User: A tryptophan sits on a loop of the NinB protein from Burkholderiales, just ahead of a helix. How does this 87-residue minibinder meet that site?

Target: MSDAFDRICRTKEQAHEAARQGYAHAQAILSNGAPVRVLVEQQEDDRSVQQNRFYWGPVLSEISEQAVIEGQRWVSEAWHELFRRQFLGYEVVKVRVAGKKRPTIIRRLRSTTKLKVRAMGNYLDQVQAFAATDLGVRFSVPKWQEYQG

Starting binder: NELKEEIARLKQILADIEEQLANLPRRVAESYNPEVASNTSDEELEEALKKLFKSKGIDYELLPIMYEVNKKKLREVIEELEEEEAQ

Here is the predicted structure of the unmutated complex.
């Protein structure tokens, strides 16, 4: 029983069949006296994972190592905060607040974790172009599609 | 003992960052032109620095954020090393 039951489902019919098969797998484990954990979570796109690893890996790391502002280098997290403000910026959100008739309008800083593959790709292109042109950074991997981290 | 020395060094760097952040407009202006910095108000320096950094492709107002993030990371490293020393 070293193998977990793990299935990717893209339709309701696939989810129903996976649930049926998972229940049978769980019954076998329980019959042997062992406990079972059941986990259902949203499947993350493999391209999104690759893009995120590329961003936090070579992109931010190589900028952190090579770029100098104010006579010093900065951690990857500092560059991340700079880039998301510079290239993604804020969005306007309407929020209902108890006791008010009209929704309150607030600004919310956009997050890279909510970007879909195409938008994240564009963001990466903007970051790398800026870093190469304005910060003098040379990247070992020019495109997220080529990153095998 | 080397661990205690490393912790002390990192704490000094953290203190330096806090001082730099508290005096950011004037400290940056001094690195570029000390004489002008001494004769110019903080507000005028900040406006001039915003224009200078914009020409470099960087929003000057984002520098404090970068300092705070660097400072937070340094604190995390210090705390981790202090836990190791205590064991």
């Amino acid at each position: 029983m070293s193998d977990a039951f793990d299935r990717i489902c893209r339709t309701k019919e696939q989810a129903h069949e996976a649930a049926r098969q998972g229940y049978a797998h769980a019954q076998a484990i329980l019959s042997n006296g062992a406990p079972v954990r059941v986990l259902v979570e949203q499947q993350e796109d493999d391209r999104s994972v690759q893009q995120n690893r590329f961003y936090w890996g070579p992109v931010l790391s190589e900028i952190s190592e090579q770029a100098v502002i104010e006579g010093q280098r900065w951690v990857s997290e500092a560059w991340h905060e700079l880039f998301r403000r510079q290239f993604l910026g804020y969005e306007v959100v309407k929020v209902r607040v108890a006791g008010k008739k009209r929704p309150t309008i607030i600004r919310r800083l956009r997050s890279t974790t909510k970007l879909k593959v195409r938008a994240m790709g564009n963001y990466l292109d903007q970051v790398q172009a800026f870093a190469a042109t304005d910060l003098g950074v040379r990247f070992s991997v020019p495109k997220w599609q080529e990153y095998q981290g | 003992n080397e661990l205690k020395e490393e912790i002390a060094r990192l704490k000094q760097i953290l203190a330096d960052i806090e001082e730099q952040l508290a005096n950011l407009p004037r400290r940056v202006a001094e690195s570029y032109n000390p004489e002008v910095a001494s004769n110019t108000s903080d507000e005028e320096l900040e406006e001039a620095l915003k224009k200078l950094f914009k020409s470099k492709g960087i929003d000057y107002e984002l520098l404090p954020i970068m300092y705070e993030v660097n400072k937070k990371k340094l604190r995390e490293v210090i705390e981790e090393l202090e836990e190791e020393e205590a064991q």

Model: All structures and binding effects here are computed predictions, with no laboratory measurement behind them. The binder's fourth helix makes most of the contact. Its Met66 rests against target Trp74, Ala78, Trp79 and Leu82, while its Tyr67 and Asn70 also touch Trp74. This is our initial working design, and swaps always refer to binder positions.

User: What happens with leucine 63 to histidine and asparagine 70 to isoleucine, both in helix 4?

Model: Predicted affinity decreases, and the mutant has no reliable placement. Leu63 only grazes the target, but Asn70 hydrogen-bonds to the backbone of target Val75. Isoleucine's side chain cannot do that, which may contribute.

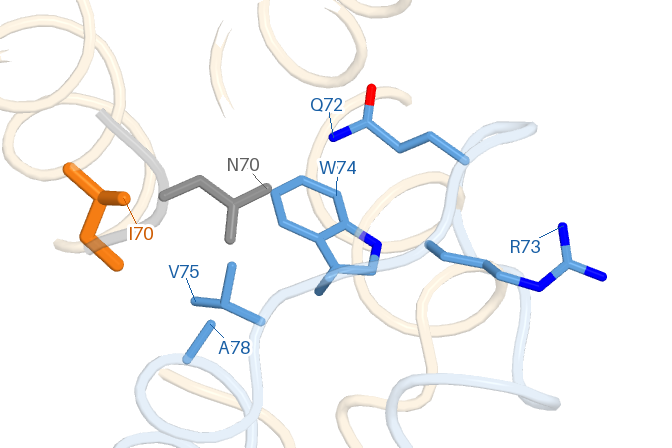
Asparagine 70 to isoleucine, overlaid on the earlier pose near target Trp74 and Val75, with the old side chain gray, the new orange and target residues blue. These views use one predicted model apiece and draw its polar contacts as dashes; the text counts only contacts that most of the models share.

User: And lysine 56 to asparagine with leucine 62 to isoleucine?

Model: The pair is predicted to be deleterious, leaving the binding mode uncertain. Loop residue Lys56 only brushes target Asp134, whereas Leu62 in helix 4 lies against target Leu82 and Arg85. Isoleucine branches nearer the backbone and may fit less well there.

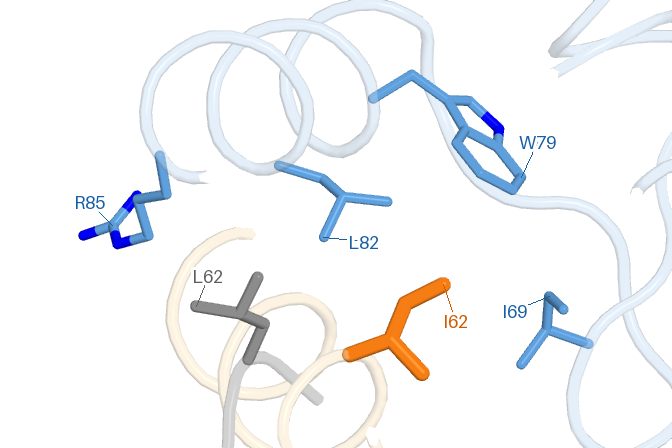
Leucine 62 to isoleucine, with target Ile69, Trp79, Leu82 and Arg85.

User: What if lysine 56 to asparagine accompanies tyrosine 67 to histidine?

Model: Predicted affinity is about level, so the working design stays. Asn56 remains peripheral, and His67 preserves tyrosine's hydrogen bond to target Glu70 and its contact with target Trp74. Another polar ring apparently serves.

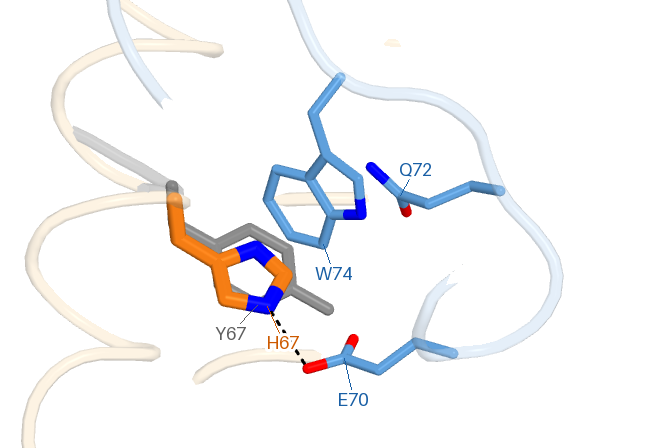
Tyrosine 67 to histidine, with target Glu70, Gln72 and Trp74.

User: Valine 28 to tryptophan with leucine 63 to arginine?

Model: Predicted affinity falls, and no dependable complex emerges. Val28 in helix 1 touches target Glu70, which binder Leu63 also skims. Larger side chains might crowd that loop, though neither swap is isolated.

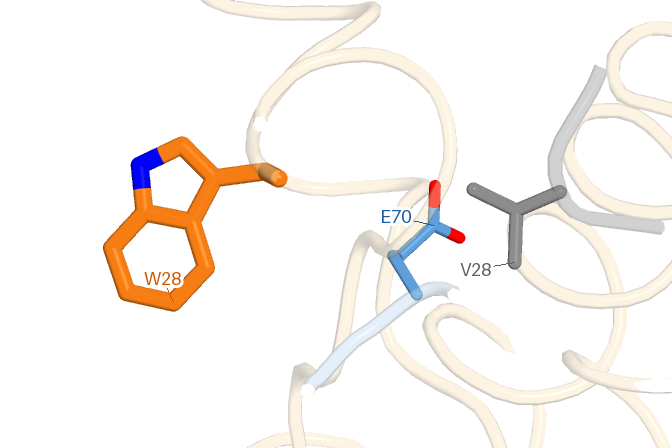
Valine 28 to tryptophan, overlaid on the earlier pose beside target Glu70.

User: How about lysine 56 to leucine and tyrosine 67 to isoleucine?

Model: This mutant is predicted to be deleterious and cannot be placed with confidence. Isoleucine offers neither a ring for target Trp74 nor a polar group for target Glu70, a plausible cost.

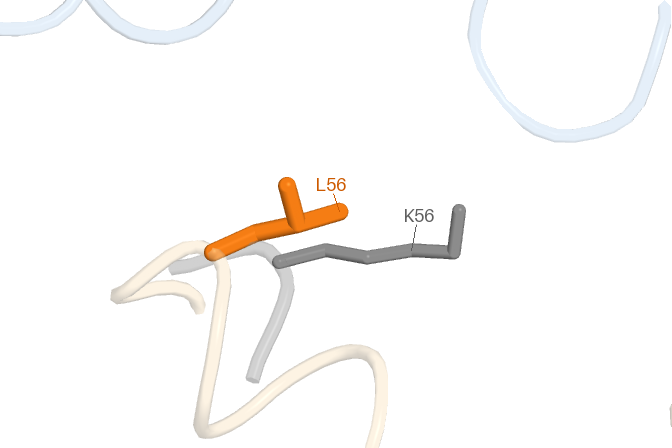
Lysine 56 to leucine, with no target residue near enough to draw.

User: Lysine 56 to phenylalanine with valine 69 to leucine?

Model: Predicted affinity decreases, with no trustworthy pose. Val69 in helix 4 sits against target Glu77 and Ala78, where leucine may be too long, although the loop swap could also matter.

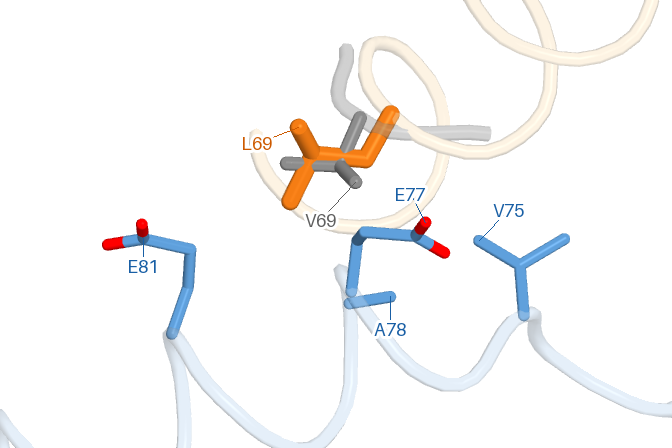
Valine 69 to leucine, with target Val75, Glu77, Ala78 and Glu81.

User: What does arginine 27 to lysine do alone?

Model: It is predicted to be neutral and is not kept. This helix 1 position stays positive, and neither side chain holds a consistent target contact.

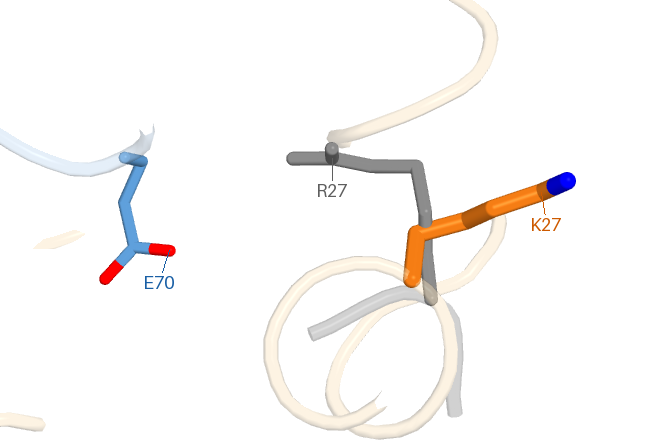
Arginine 27 to lysine, with target Glu70.

User: And the loop swaps phenylalanine 53 to tyrosine and aspartate 59 to glutamate?

Model: Predicted affinity increases, and both enter the working design. Phe53 only skims target Ile69 and Glu70, while Tyr53 settles against them and hydrogen-bonds to Glu70. Glu59 lightly touches target Gln86, where aspartate has no lasting contact. Tyrosine's hydroxyl is a tempting explanation, but the gain belongs to the pair.

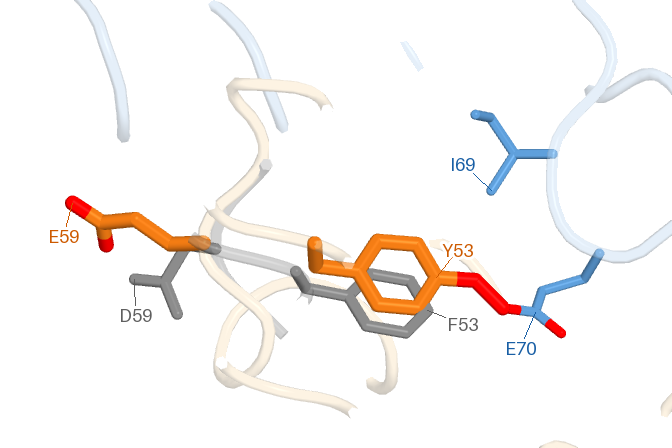
Phenylalanine 53 to tyrosine and aspartate 59 to glutamate, with target Ile69 and Glu70.

User: Asparagine 23 to aspartate with valine 69 to threonine?

Model: Together they are predicted to be deleterious. Position 23 in helix 1 stays off the interface. Val69 touches target Glu77, Ala78 and now Glu81, and threonine loses the Glu81 contact. The shapes are similar, so added polarity may be the problem.

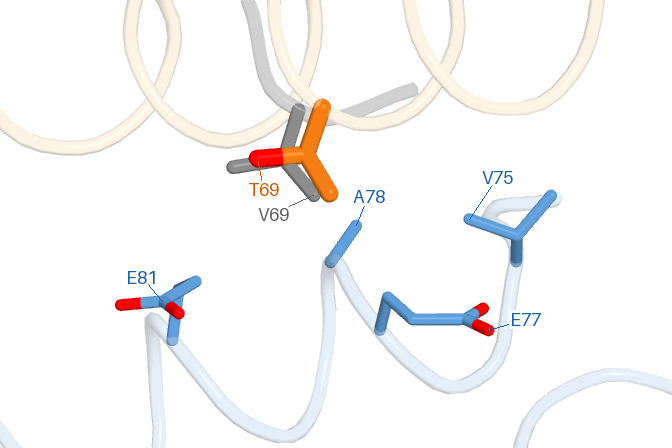
Valine 69 to threonine, with target Glu77, Ala78 and Glu81.

User: What about isoleucine 58 to glutamine?

Model: This single swap lowers predicted affinity. Ile58 reaches from a loop to target Ile69, while glutamine finds no stable partner. A new contact between binder Leu63 and target Glu70 apparently cannot replace that hydrophobic pairing.

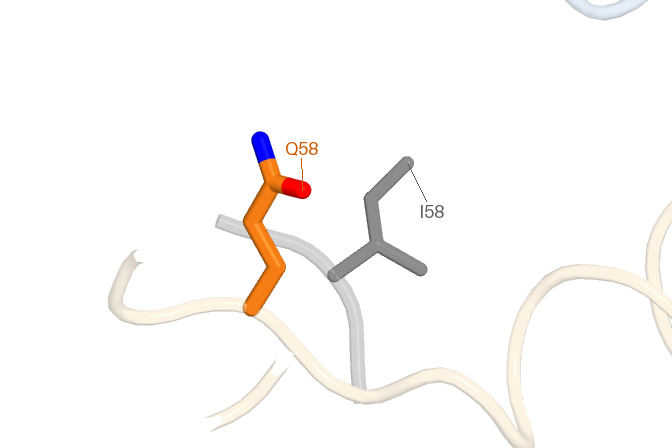
Isoleucine 58 to glutamine, with the old binder overlaid on the new pose and no target residue near enough to draw.

User: And asparagine 70 to glutamine?

Model: Predicted affinity increases greatly, making this the working design. Gln70 retains the contact with target Trp74 and the hydrogen bond to target Val75's backbone, and also bonds to the backbone of target Arg73. The extra methylene probably lets the amide reach the loop better. Elsewhere, binder Ile17 gains contact with target Gln72, and binder Glu59 and Leu62 engage target Gln86.

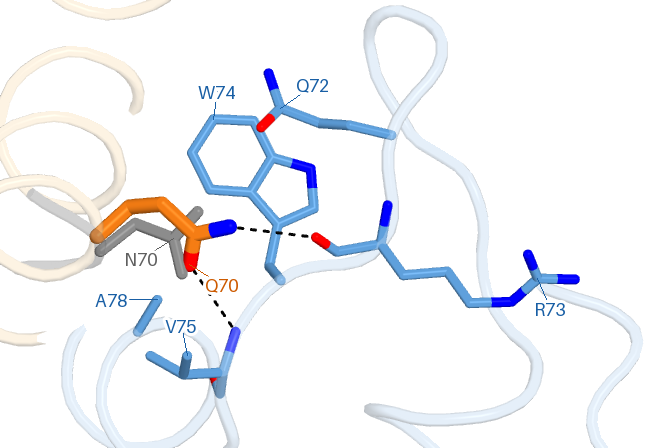
Asparagine 70 to glutamine, with target Arg73, Trp74 and Val75.

User: Leucine 63 to methionine with valine 69 to asparagine?

Model: Predicted affinity drops sharply, and the pose becomes unreliable. Leu63 has no persistent contact here, whereas Val69 lies against target Glu77, Ala78 and Glu81. Polar asparagine may suit that spot poorly, though methionine's part is unresolved.

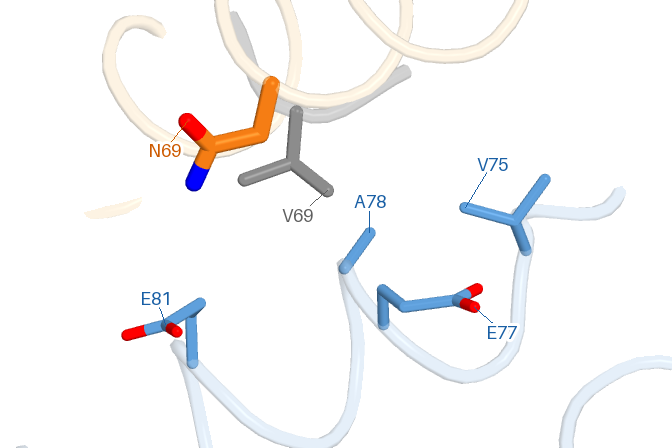
Valine 69 to asparagine, overlaid on the earlier pose near target Glu77, Ala78 and Glu81.

User: How do tyrosine 32 to phenylalanine and methionine 66 to lysine fare?

Model: They are predicted to be strongly deleterious, with no convincing complex. Tyr32 in helix 1 hydrogen-bonds to target Glu70, and phenylalanine lacks its hydroxyl. Lys66 would bring charge into methionine's hydrophobic pocket among target Trp74, Ala78, Trp79 and Leu82, which is probably costly.

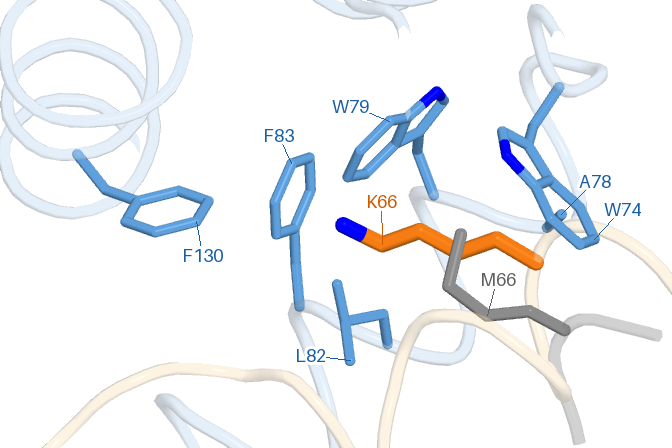
Methionine 66 to lysine, overlaid on the earlier pose among target Trp74, Ala78, Trp79 and Leu82.

User: Valine 28 to arginine with glutamine 70 to valine?

Model: A large decrease in predicted affinity follows, and the binder sits differently. Position 28 leaves target Glu70, position 70 loses its bonds to the target backbone, and neither finds a steady replacement. The missing amide is a likely contributor.

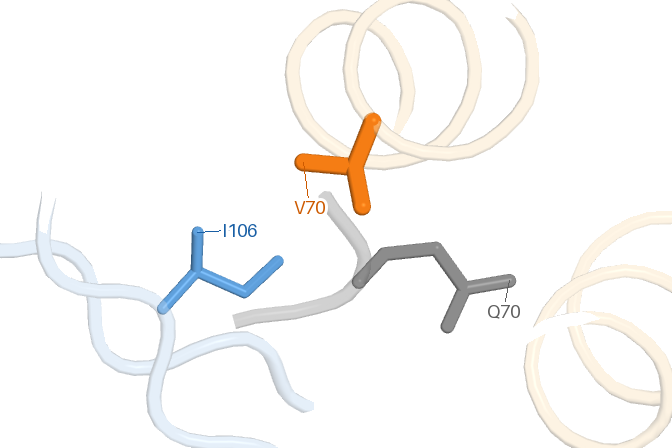
Glutamine 70 to valine, with the old binder overlaid on the new pose and target Ile106 drawn.

User: What about glutamate 59 to arginine and tyrosine 67 to asparagine?

Model: Predicted affinity decreases steeply. Arg59 loses glutamate's contact and backbone hydrogen bond with target Gln86. Asn67 still touches target Trp74, but without a ring. Binder Ile17, Val28 and Tyr32 also lose contacts, while binder Leu24 and Gln70 gain some, so the cause may be spread out.

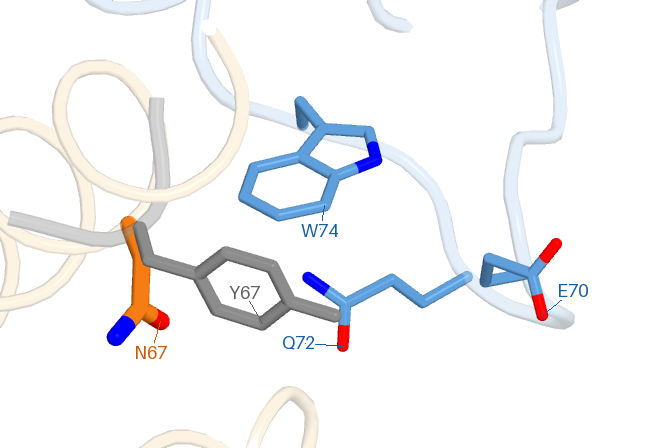
Tyrosine 67 to asparagine, with target Glu70, Gln72 and Trp74.

User: Proline 64 to glycine with arginine 75 to lysine, both in helix 4?

Model: The pair is predicted to be beneficial and joins the working design. Neither position steadily touches the target before or after, so their own contacts do not explain it. The binder may settle differently: its Gln20 hydrogen-bonds to target Gln72, its Arg27 forms a salt bridge with target Glu70, and its Lys56 bonds to target Val68's backbone. Contacts from binder Ile17, Val28 and Tyr32 are lost.

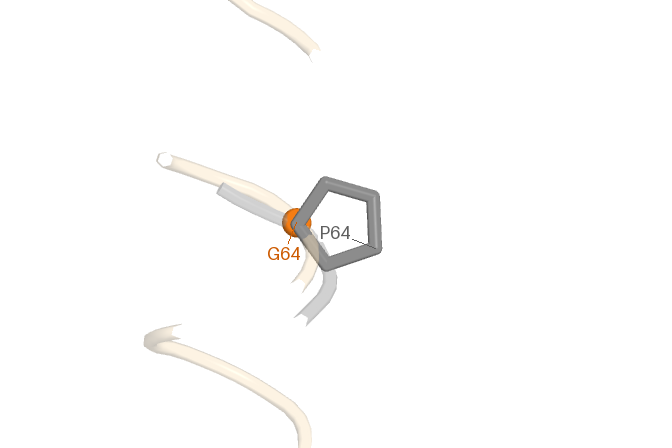
Proline 64 to glycine, with no target residue near enough to draw.

User: And serine 31 to arginine?

Model: Predicted affinity is essentially unchanged, so serine stays. Ser31 in helix 1 has no regular partner, while arginine forms a salt bridge with target Glu70. Binder Tyr53 also bonds to that glutamate, and binder Leu63 meets target Trp74. With binder Arg27 already paired there, more positive charge may add little.

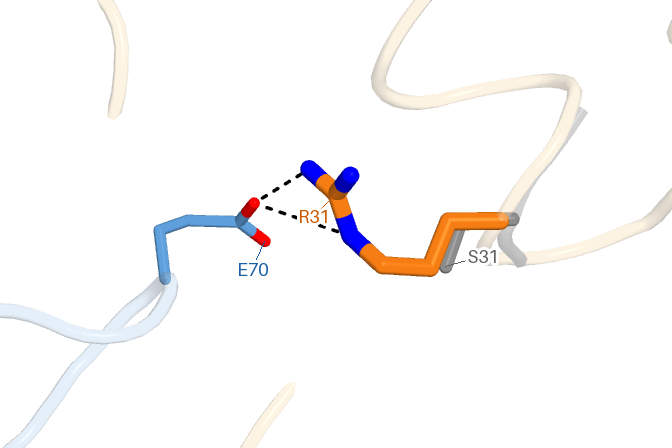
Serine 31 to arginine, with target Glu70.

User: Which design comes out best overall?

Model: The one carrying Tyr53, Glu59, Gly64, Gln70 and Lys75. Its predicted affinity is far above the start's, and its interface is modelled with confidence.

Final binder: NELKEEIARLKQILADIEEQLANLPRRVAESYNPEVASNTSDEELEEALKKLYKSKGIEYELLGIMYEVQKKKLKEVIEELEEEEAQ

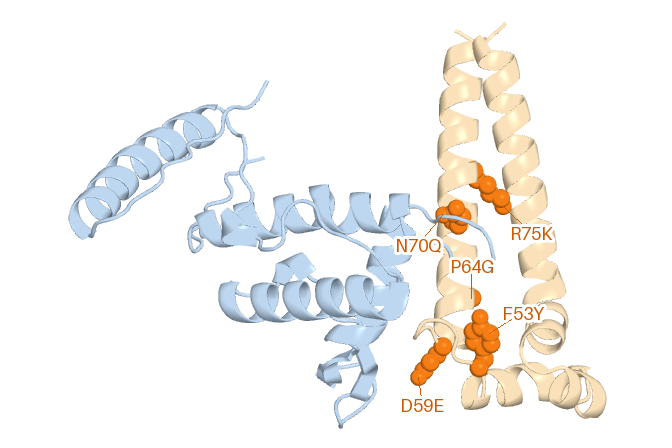
The whole final complex, with the target pale blue, the binder pale orange and side chains that differ from the start as orange spheres.

User: So what does this target want from a binder?

Model: The predictions favor a hydrophobic center. Binder Met66 fills the pocket by target Trp74 and Trp79, binder Ile58 meets target Ile69, binder Leu62 covers target Leu82, and a small nonpolar side chain at binder position 69 fits against target Ala78.

Around that center they favor well-placed polar groups, most clearly glutamine at binder position 70, whose amide reaches the backbone on either side of target Trp74. A polar ring suits binder position 67, and binder Arg27 and Lys73 pair with target Glu70 and Glu77, respectively. Binder Tyr53 with Glu59, and Gly64 with Lys75, are supported only as pairs.

In the binder, the predictions argue against polar residues at 58 or 69, charge at 66, extra length at 69, isoleucine at 62, losing the ring at 67, and nonpolar residues at 70. Of these warnings, only the one for position 58 rests on a single swap; the others are inferred from double mutants.